# Mutating a minibinder against an Mth938-like protein

The target is a bacterial Mth938-like domain-containing protein.

Target sequence: MQIAQDTDDSFYKIKCYEKSHIQINEMNYDTSLILSPEKLIAPWEVDLQKLSVHDFELIQALNPKIFLLGTGEKALLPPADIINFFLKLKIGIEFMTTAAACRTFNVLASEKRKVVAGLII

Starting binder sequence: GIPELVIEFAREKVEYFKRARRNGEKFSPEQIETFALSLRAYRRVLEEEGDEEALREFERLIRELQ

Modelled complex:
């Protein structure tokens, strides 16, 4: 009999998302943050009403193939210059609610994809 | 330039969606919304670039989904 056990404690997993609170592994965060399977950057100093390319420049160093932008309670389109920033880097960008971004991140990370999420709360 | 990059990414997304549908994969409402939002974002970029030829090509790609 084979017993499958989840021993992936070295990678960040999003356990739940509730109105401006995100539980990652055993810790709770109440600020916007950037997350990859290997790194967590909190707080992410970002204002959804005043997004600029500068807010996203740090994503380049994480070298993702896919960037998920969770825009809070409603899925919103960022300014075009932000989209252009990711296009020029050949990074696929997806936009969704923060709750959807949390679920999508867990799926892609479990598939060993090079994913980074910017989760705005 | 930007219009060419947008068309490259849009074609990849459209082909992925078409292949998944042919293979019988089901998309959640959430996945469909995310896909639609990404295509809307690309259209907006092309509109701001003012590249009418790229917009016509983008619309052609989108019609392949129907």
């Amino acid at each position: 009999m084979q017993i499958a056990q989840d021993t992936d404690d070295s990678f960040y997993k999003i356990k739940c998302y509730e109105k401006s609170h995100i539980q990652i592994n055993e810790m709770n965060y109440d600020t916007s943050l950037i997350l990859s399977p290997e790194k967590l950057i909190a707080p992410w100093e970002v204002d959804l009403q005043k997004l600029s390319v500068h807010d996203f420049e740090l994503i380049q160093a994480l070298n993702p193939k896919i960037f998920l932008l969770g825009t809070g309670e409603k899925a919103l389109l960022p300014p075009a210059d932000i989209i252009n920033f990711f296009l020029k880097l050949k990074i696929g960008i997806e936009f969704m609610t923060t709750a959807a971004a949390c679920r999508t991140f867990n799926v892609l990370a479990s598939e060993k994809r090079k994913v980074v999420a910017g989760l705005i709360i | 330039g930007i219009p060419e990059l947008v068309i490259e990414f849009a074609r990849e997304k459209v082909e992925y969606f078409k292949r998944a549908r042919r293979n019988g994969e089901k998309f959640s409402p959430e996945q469909i919304e995310t896909f639609a939002l990404s295509l809307r974002a690309y259209r907006r970029v092309l509109e701001e670039e003012g590249d009418e030829e790229a917009l016509r090509e983008f619309e052609r790609l989108i019609r392949e989904l129907q």

Nothing here was measured: all structures and effects on binding come from computational prediction.

## Mutant 1

Q: The template, meaning the best binder so far, is initially the starting design. Its A41 rests against target F95, and its E48 grazes target A80. Is the A41L/E48L mutant likely to gain or lose affinity?

A: It is predicted to lose affinity, and no reliable complex emerges. Leucine may be too bulky for the space beside F95, though either mutation could be responsible.

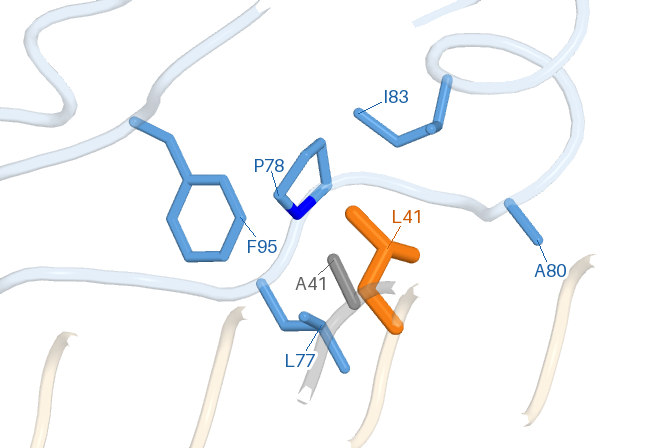
A41L near target L77, I83 and F95, with the old side chain gray, the new one orange and target residues blue. Dashes in these pictures mark polar contacts in a single prediction; the discussion ignores those that don't recur across predictions.

## Mutant 2

Q: Binder R44, in helix 2, lightly brushes the target from L77 to A80. How does R44S affect the predicted thermodynamic favourability of binding?

A: It goes down in the model, which cannot place the binder with confidence. Serine is probably too short to reach this stretch of the target.

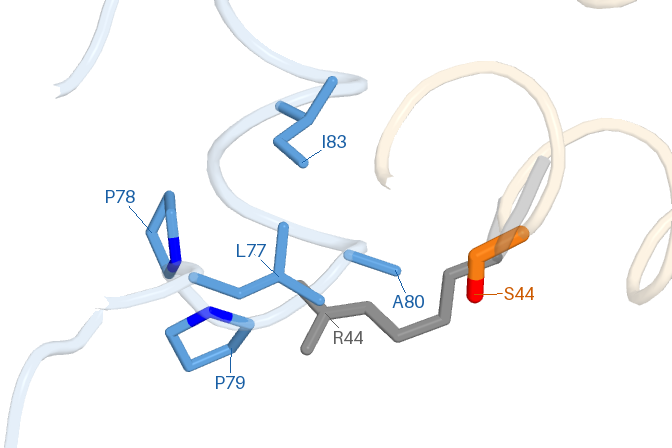
R44S beside target residues L77 to A80.

## Mutant 3

Q: Binder E8 has no stable target contact, while R40 lies against target L77. Is predicted binding worse or better with E8Q/R40Q?

A: Neither; it is about unchanged, so the template stays. Q8 remains off the interface, Q40 still meets L77, and binder A41 picks up target I83. The L77 contact probably relies on side-chain carbons more than on charge.

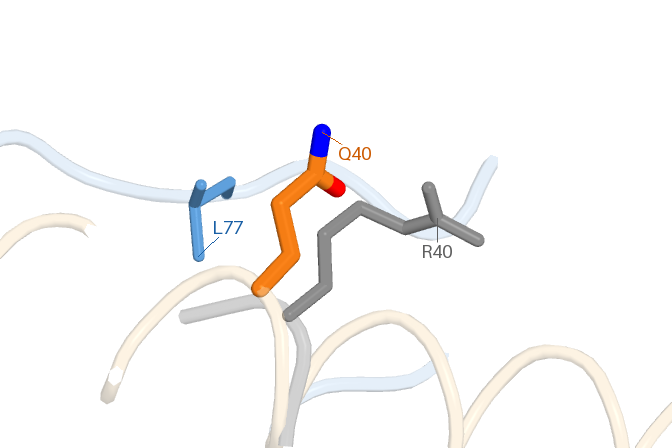
R40Q beside target L77.

## Mutant 4

Q: Binder R44 skims target L77 to A80, and E48 skims target A80. True or false: with R44N/E48R, the binder is no longer expected to bind as well as the template.

A: True, it is predicted to bind less well, with no dependable placement. An arginine one helical turn away apparently cannot replace R44, although E48R may carry its own cost.

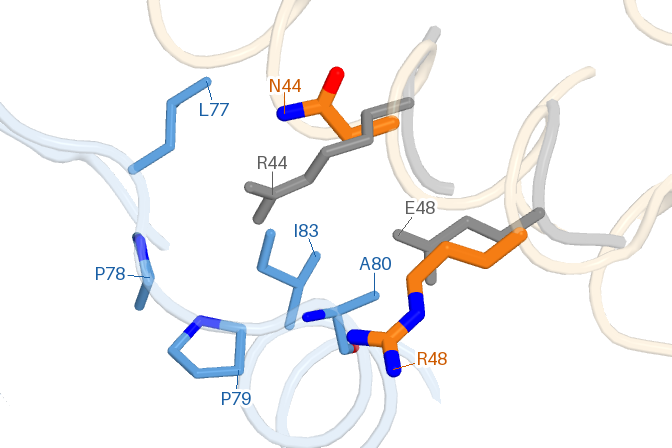
R44N and E48R with target L77 to A80 and I83.

## Mutant 5

Q: Binder I2, early in helix 1, leans on the target's helical N84 and K88. True or false: I2W changes predicted binding very little.

A: False; modelled binding deteriorates, and the docking becomes uncertain. Tryptophan's large, rigid ring may not fit against the target helix.

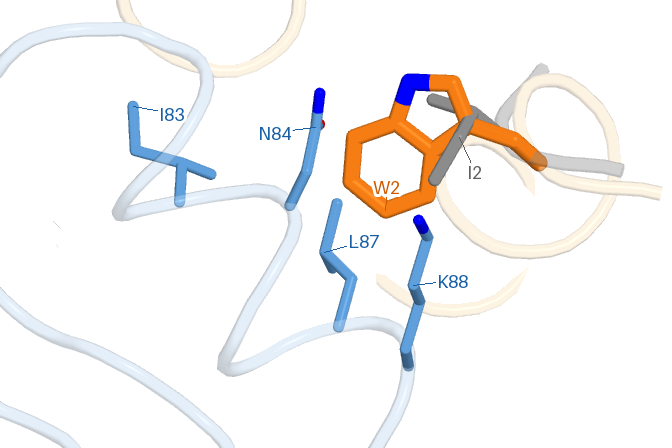
I2W, laid onto the earlier design's pose, near target N84, L87 and K88.

## Mutant 6

Q: Binder K13 forms a salt bridge with target E94, and binder S38 hydrogen-bonds to the same glutamate. Is K13D/S38A likely to gain or lose affinity?

A: It is predicted to lose affinity, with no trustworthy pose. Aspartate would bring like charges together and alanine has no hydroxyl, so E94 plausibly loses both partners. Their separate costs are unknown.

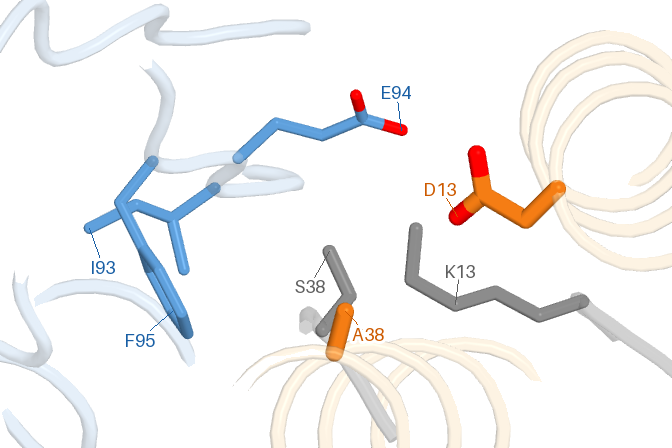
K13D and S38A near target I93, E94 and F95.

## Mutant 7

Q: Binder I2 contacts target N84 and K88, while L37 nestles against target A75, L77 and F95. What does I2V/L37M do to the computed favourability of binding?

A: It goes down, and the model settles on no clear arrangement. Both mutations keep a nonpolar side chain, so shape may matter: valine has less reach, and methionine is more flexible. Neither is tested alone.

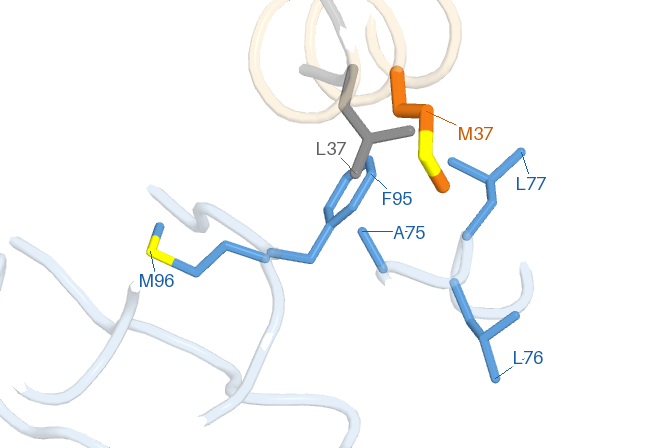
L37M near target A75, L77 and F95.

## Mutant 8

Q: Binder R44 makes only glancing contact with target L77 to A80. Is predicted binding worse or better with R44E?

A: Worse in the model, with no convincing complex. Glutamate is shorter, negative and unable to donate hydrogen bonds. Together with R44S, this suggests arginine contributes more than its light contacts imply.

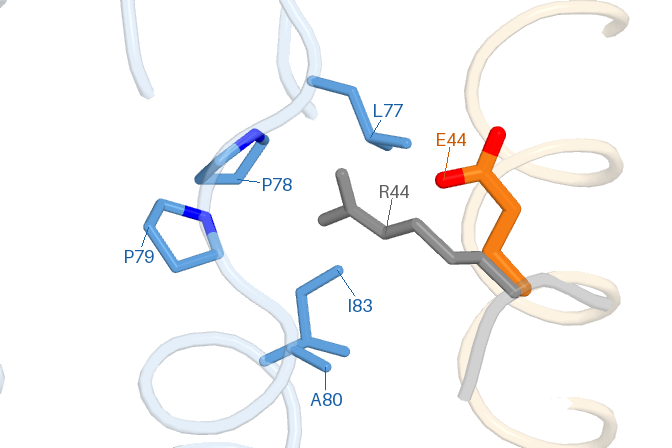
R44E beside target residues L77 to A80.

## Mutant 9

Q: Binder L5 grazes target L87, K88 and K90. Binder E30 touches target A100 and forms a salt bridge with target R103. True or false: L5Y/E30A is no longer expected to bind as well as the template.

A: True, predicted binding is weaker and the binder's position is unresolved. Alanine cannot pair with R103, and tyrosine may crowd the target; either could explain the loss.

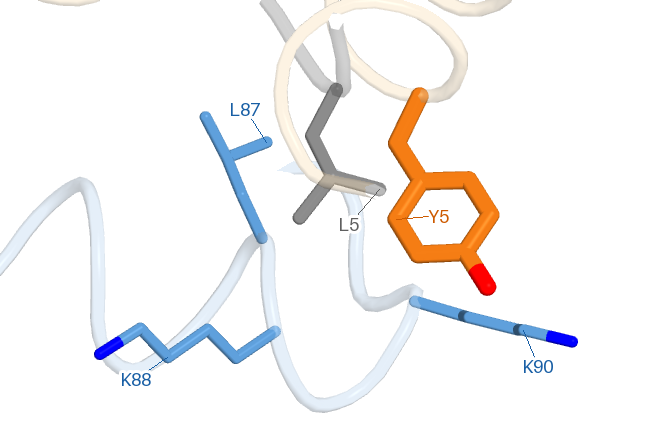
L5Y near target L87, K88 and K90.

## Mutant 10

Q: Binder K13, in helix 1, pairs with target E94, while E33, in helix 2, has no lasting target contact. True or false: K13P/E33L changes predicted binding very little.

A: False; computed binding deteriorates, and no pose is well supported. Proline removes the positive charge and tends to disrupt helices, making it the likelier cause, although E33L is not tested separately.

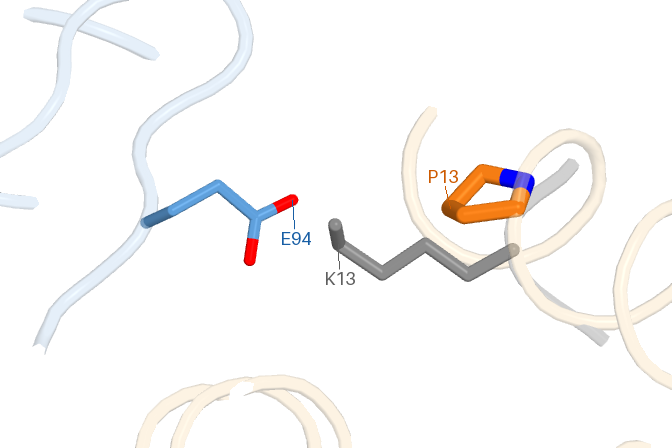
K13P, laid onto the earlier design's pose, near target E94.

## Mutant 11

Q: Binder T34 just reaches the target strand at E94, F95 and M96, and E48 brushes target A80. Is T34L/E48L likely to gain or lose affinity?

A: A loss is predicted, without a dependable binding mode. Leucine may be too large and nonpolar beside the strand's backbone. However, E48L also appears in mutant 1 and could contribute to both losses.

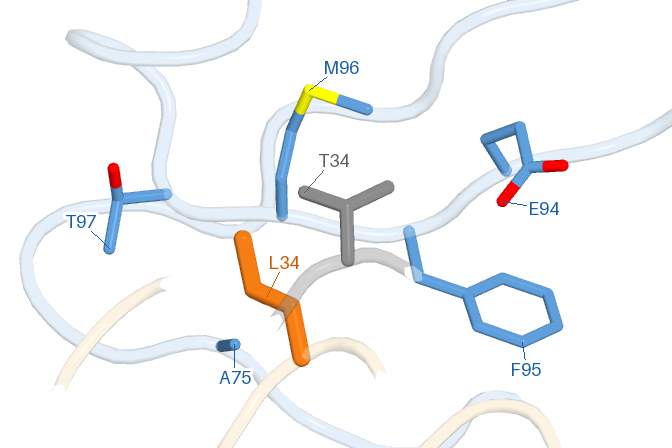
T34L near target E94, F95 and M96.

## Mutant 12

Q: Binder E30 sits against target A100 and pairs with target R103. How does E30D affect the predicted favourability of binding?

A: It goes up in the model, and this mutant becomes the template. D30 keeps both contacts, and binder T34 gains a hydrogen bond to the backbone of target F95. The shorter acid may let helix 2 settle closer to the strand while preserving the salt bridge.

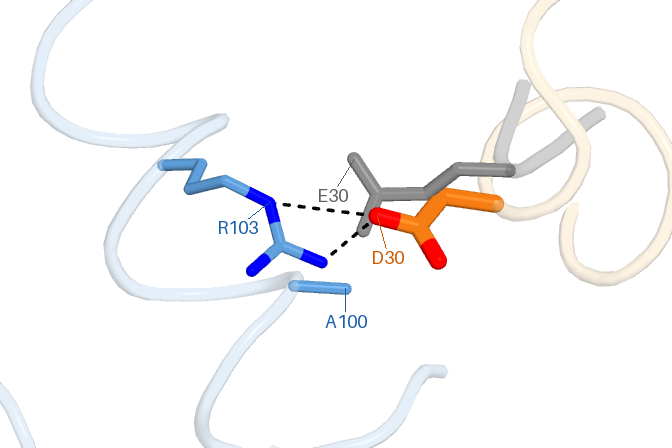
E30D beside target A100 and R103.

## Mutant 13

Q: In the new template, binder R44 hydrogen-bonds to the backbone of target P78. Is predicted binding worse or better with R44Q?

A: Much worse in the prediction, which offers no reliable pose. Glutamine can donate hydrogen bonds but lacks arginine's reach and positive charge. So do the serine, asparagine and glutamate tried here, suggesting that one or both properties matter.

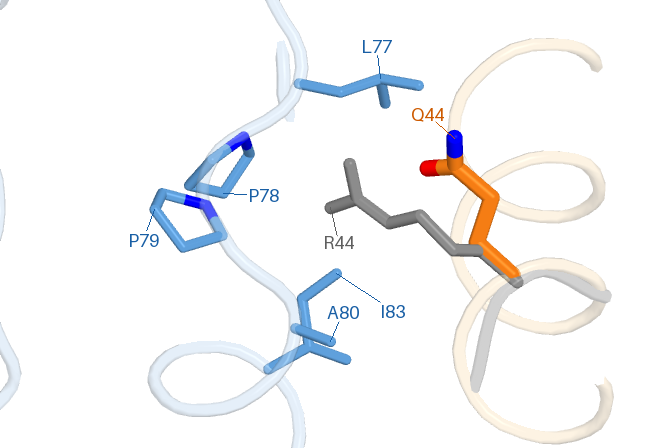
R44Q near target L77, P78 and P79.

## Mutant 14

Q: Binder D30 contacts target A100 and R103, and E49 grazes target N84. True or false: D30I/E49D is no longer expected to bind as well as the template.

A: True, it is predicted to bind far less well, and its placement is uncertain. Isoleucine cannot form the R103 salt bridge. That fits the loss in the mutant containing E30A, though both carry a second mutation.

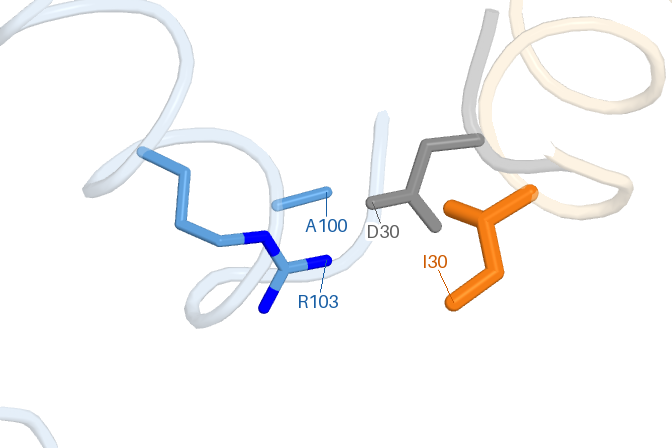
D30I beside target A100 and R103.

## Mutant 15

Q: Binder F9 covers target L87, K90, I91 and G92, while L37 fits against target A75, L77 and F95. True or false: F9V/L37S changes predicted binding very little.

A: False; modelled binding deteriorates sharply, leaving no credible complex. Both mutations shrink a large nonpolar side chain, probably weakening the packing of both helices against the target. Their individual effects cannot be separated.

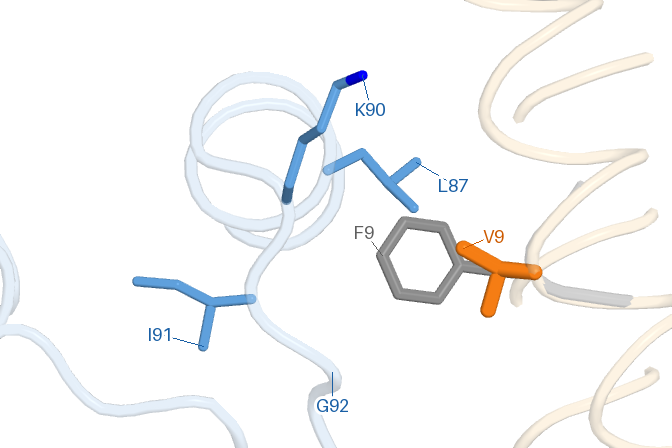
F9V, laid onto the earlier design's pose, near target L87, K90, I91 and G92.

## Mutant 16

Q: Binder T34 now rests against target E94 and hydrogen-bonds to the backbone of target F95. Binder L39 has no consistent target contact. Is T34S/L39I likely to gain or lose affinity?

A: A large gain is predicted, and this mutant becomes the template, with D30 retained. S34 hydrogen-bonds to E94, I39 stays off the interface, and binder I2 gains contact with target L87. Losing threonine's methyl group may help the hydroxyl approach E94, but L39I could also help by altering the binder's own packing.

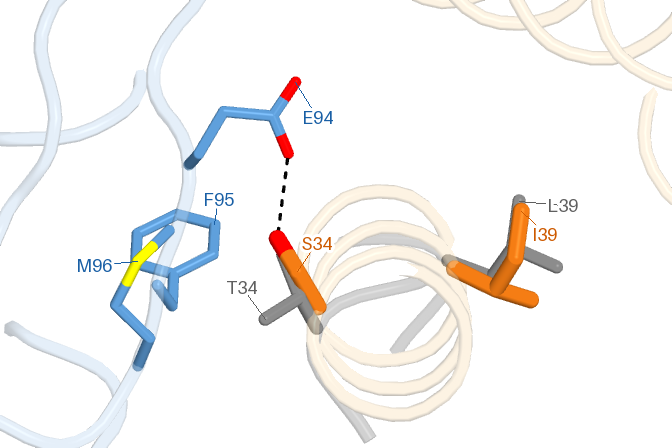
T34S and L39I with target E94, F95 and M96.

## Mutant 17

Q: Neither binder L46, in helix 2, nor E64, in helix 3, regularly touches the target. What does L46I/E64Q do to the computed favourability of binding?

A: It goes down, so the template stays. Neither new residue forms a steady target contact, so the contacts do not explain the loss. An effect on the binder's fold is possible.

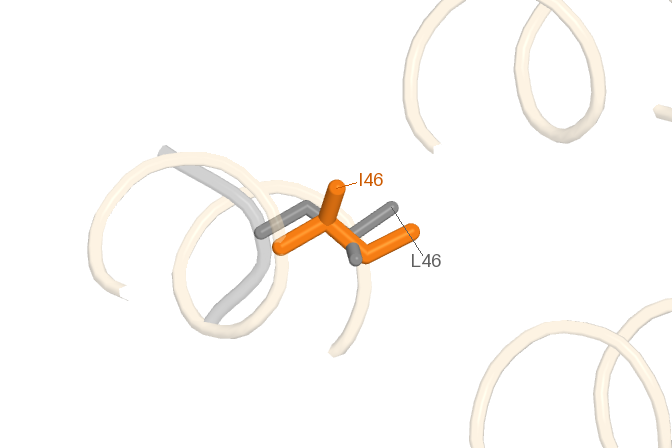
L46I, with no target residue close enough to be drawn.

## Mutant 18

Q: Binder I2 lies along target N84, L87 and K88, and E48 skims target A80. Is predicted binding worse or better with I2L/E48Q?

A: Better in the model, and both mutations are kept. L2 and Q48 touch the same target residues as their predecessors, so the contacts reveal no cause. Leucine may suit the helix better, or removing the charge at 48 may help.

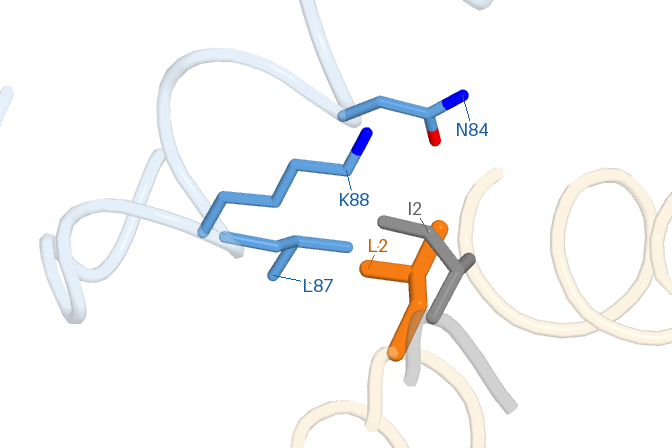
I2L beside target N84, L87 and K88.

## The resulting design

Mutant 18 is the best design overall, carrying I2L, E30D, T34S, L39I and E48Q. It is predicted to bind far better than the starting design, with a confidently modelled interface.

Final binder sequence: GLPELVIEFAREKVEYFKRARRNGEKFSPDQIESFALSIRAYRRVLEQEGDEEALREFERLIRELQ

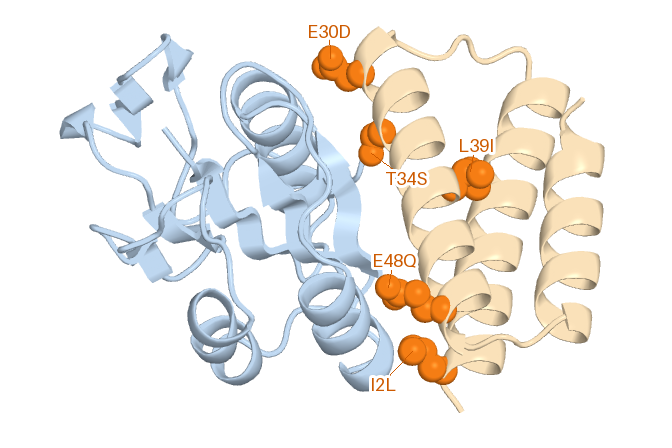
The final complex, with the target pale blue, the binder pale orange and side chains that differ from the start as orange spheres.

## What this target wants from a binder

The predictions favor nonpolar contacts from two binder helices. On helix 1, a medium aliphatic residue, L2, meets target N84, L87 and K88; L5 meets target K90; and aromatic F9 covers target L87 and K90 to G92. On helix 2, L37 and the small A41 share target L77 and F95, with A41 also reaching target I83. Binder position 40 touches target L77 and appears to accept arginine or glutamine.

They also favor well-matched polar partners. Target E94 pairs with the binder's positive K13 and the small hydroxyl-bearing S34, which in the final model also hydrogen-bonds to the target's F95 backbone. Target R103 suits an acid at binder position 30, preferably aspartate. The target's P78 backbone is served by binder R44, for which no tested substitute holds up.

The clearest things the predictions disfavor are tryptophan at binder position 2 and replacing R44. Evidence from paired mutations also argues, less directly, against removing the charges at 13 or 30, enlarging 5, 34 or 41, shrinking F9 and replacing L37.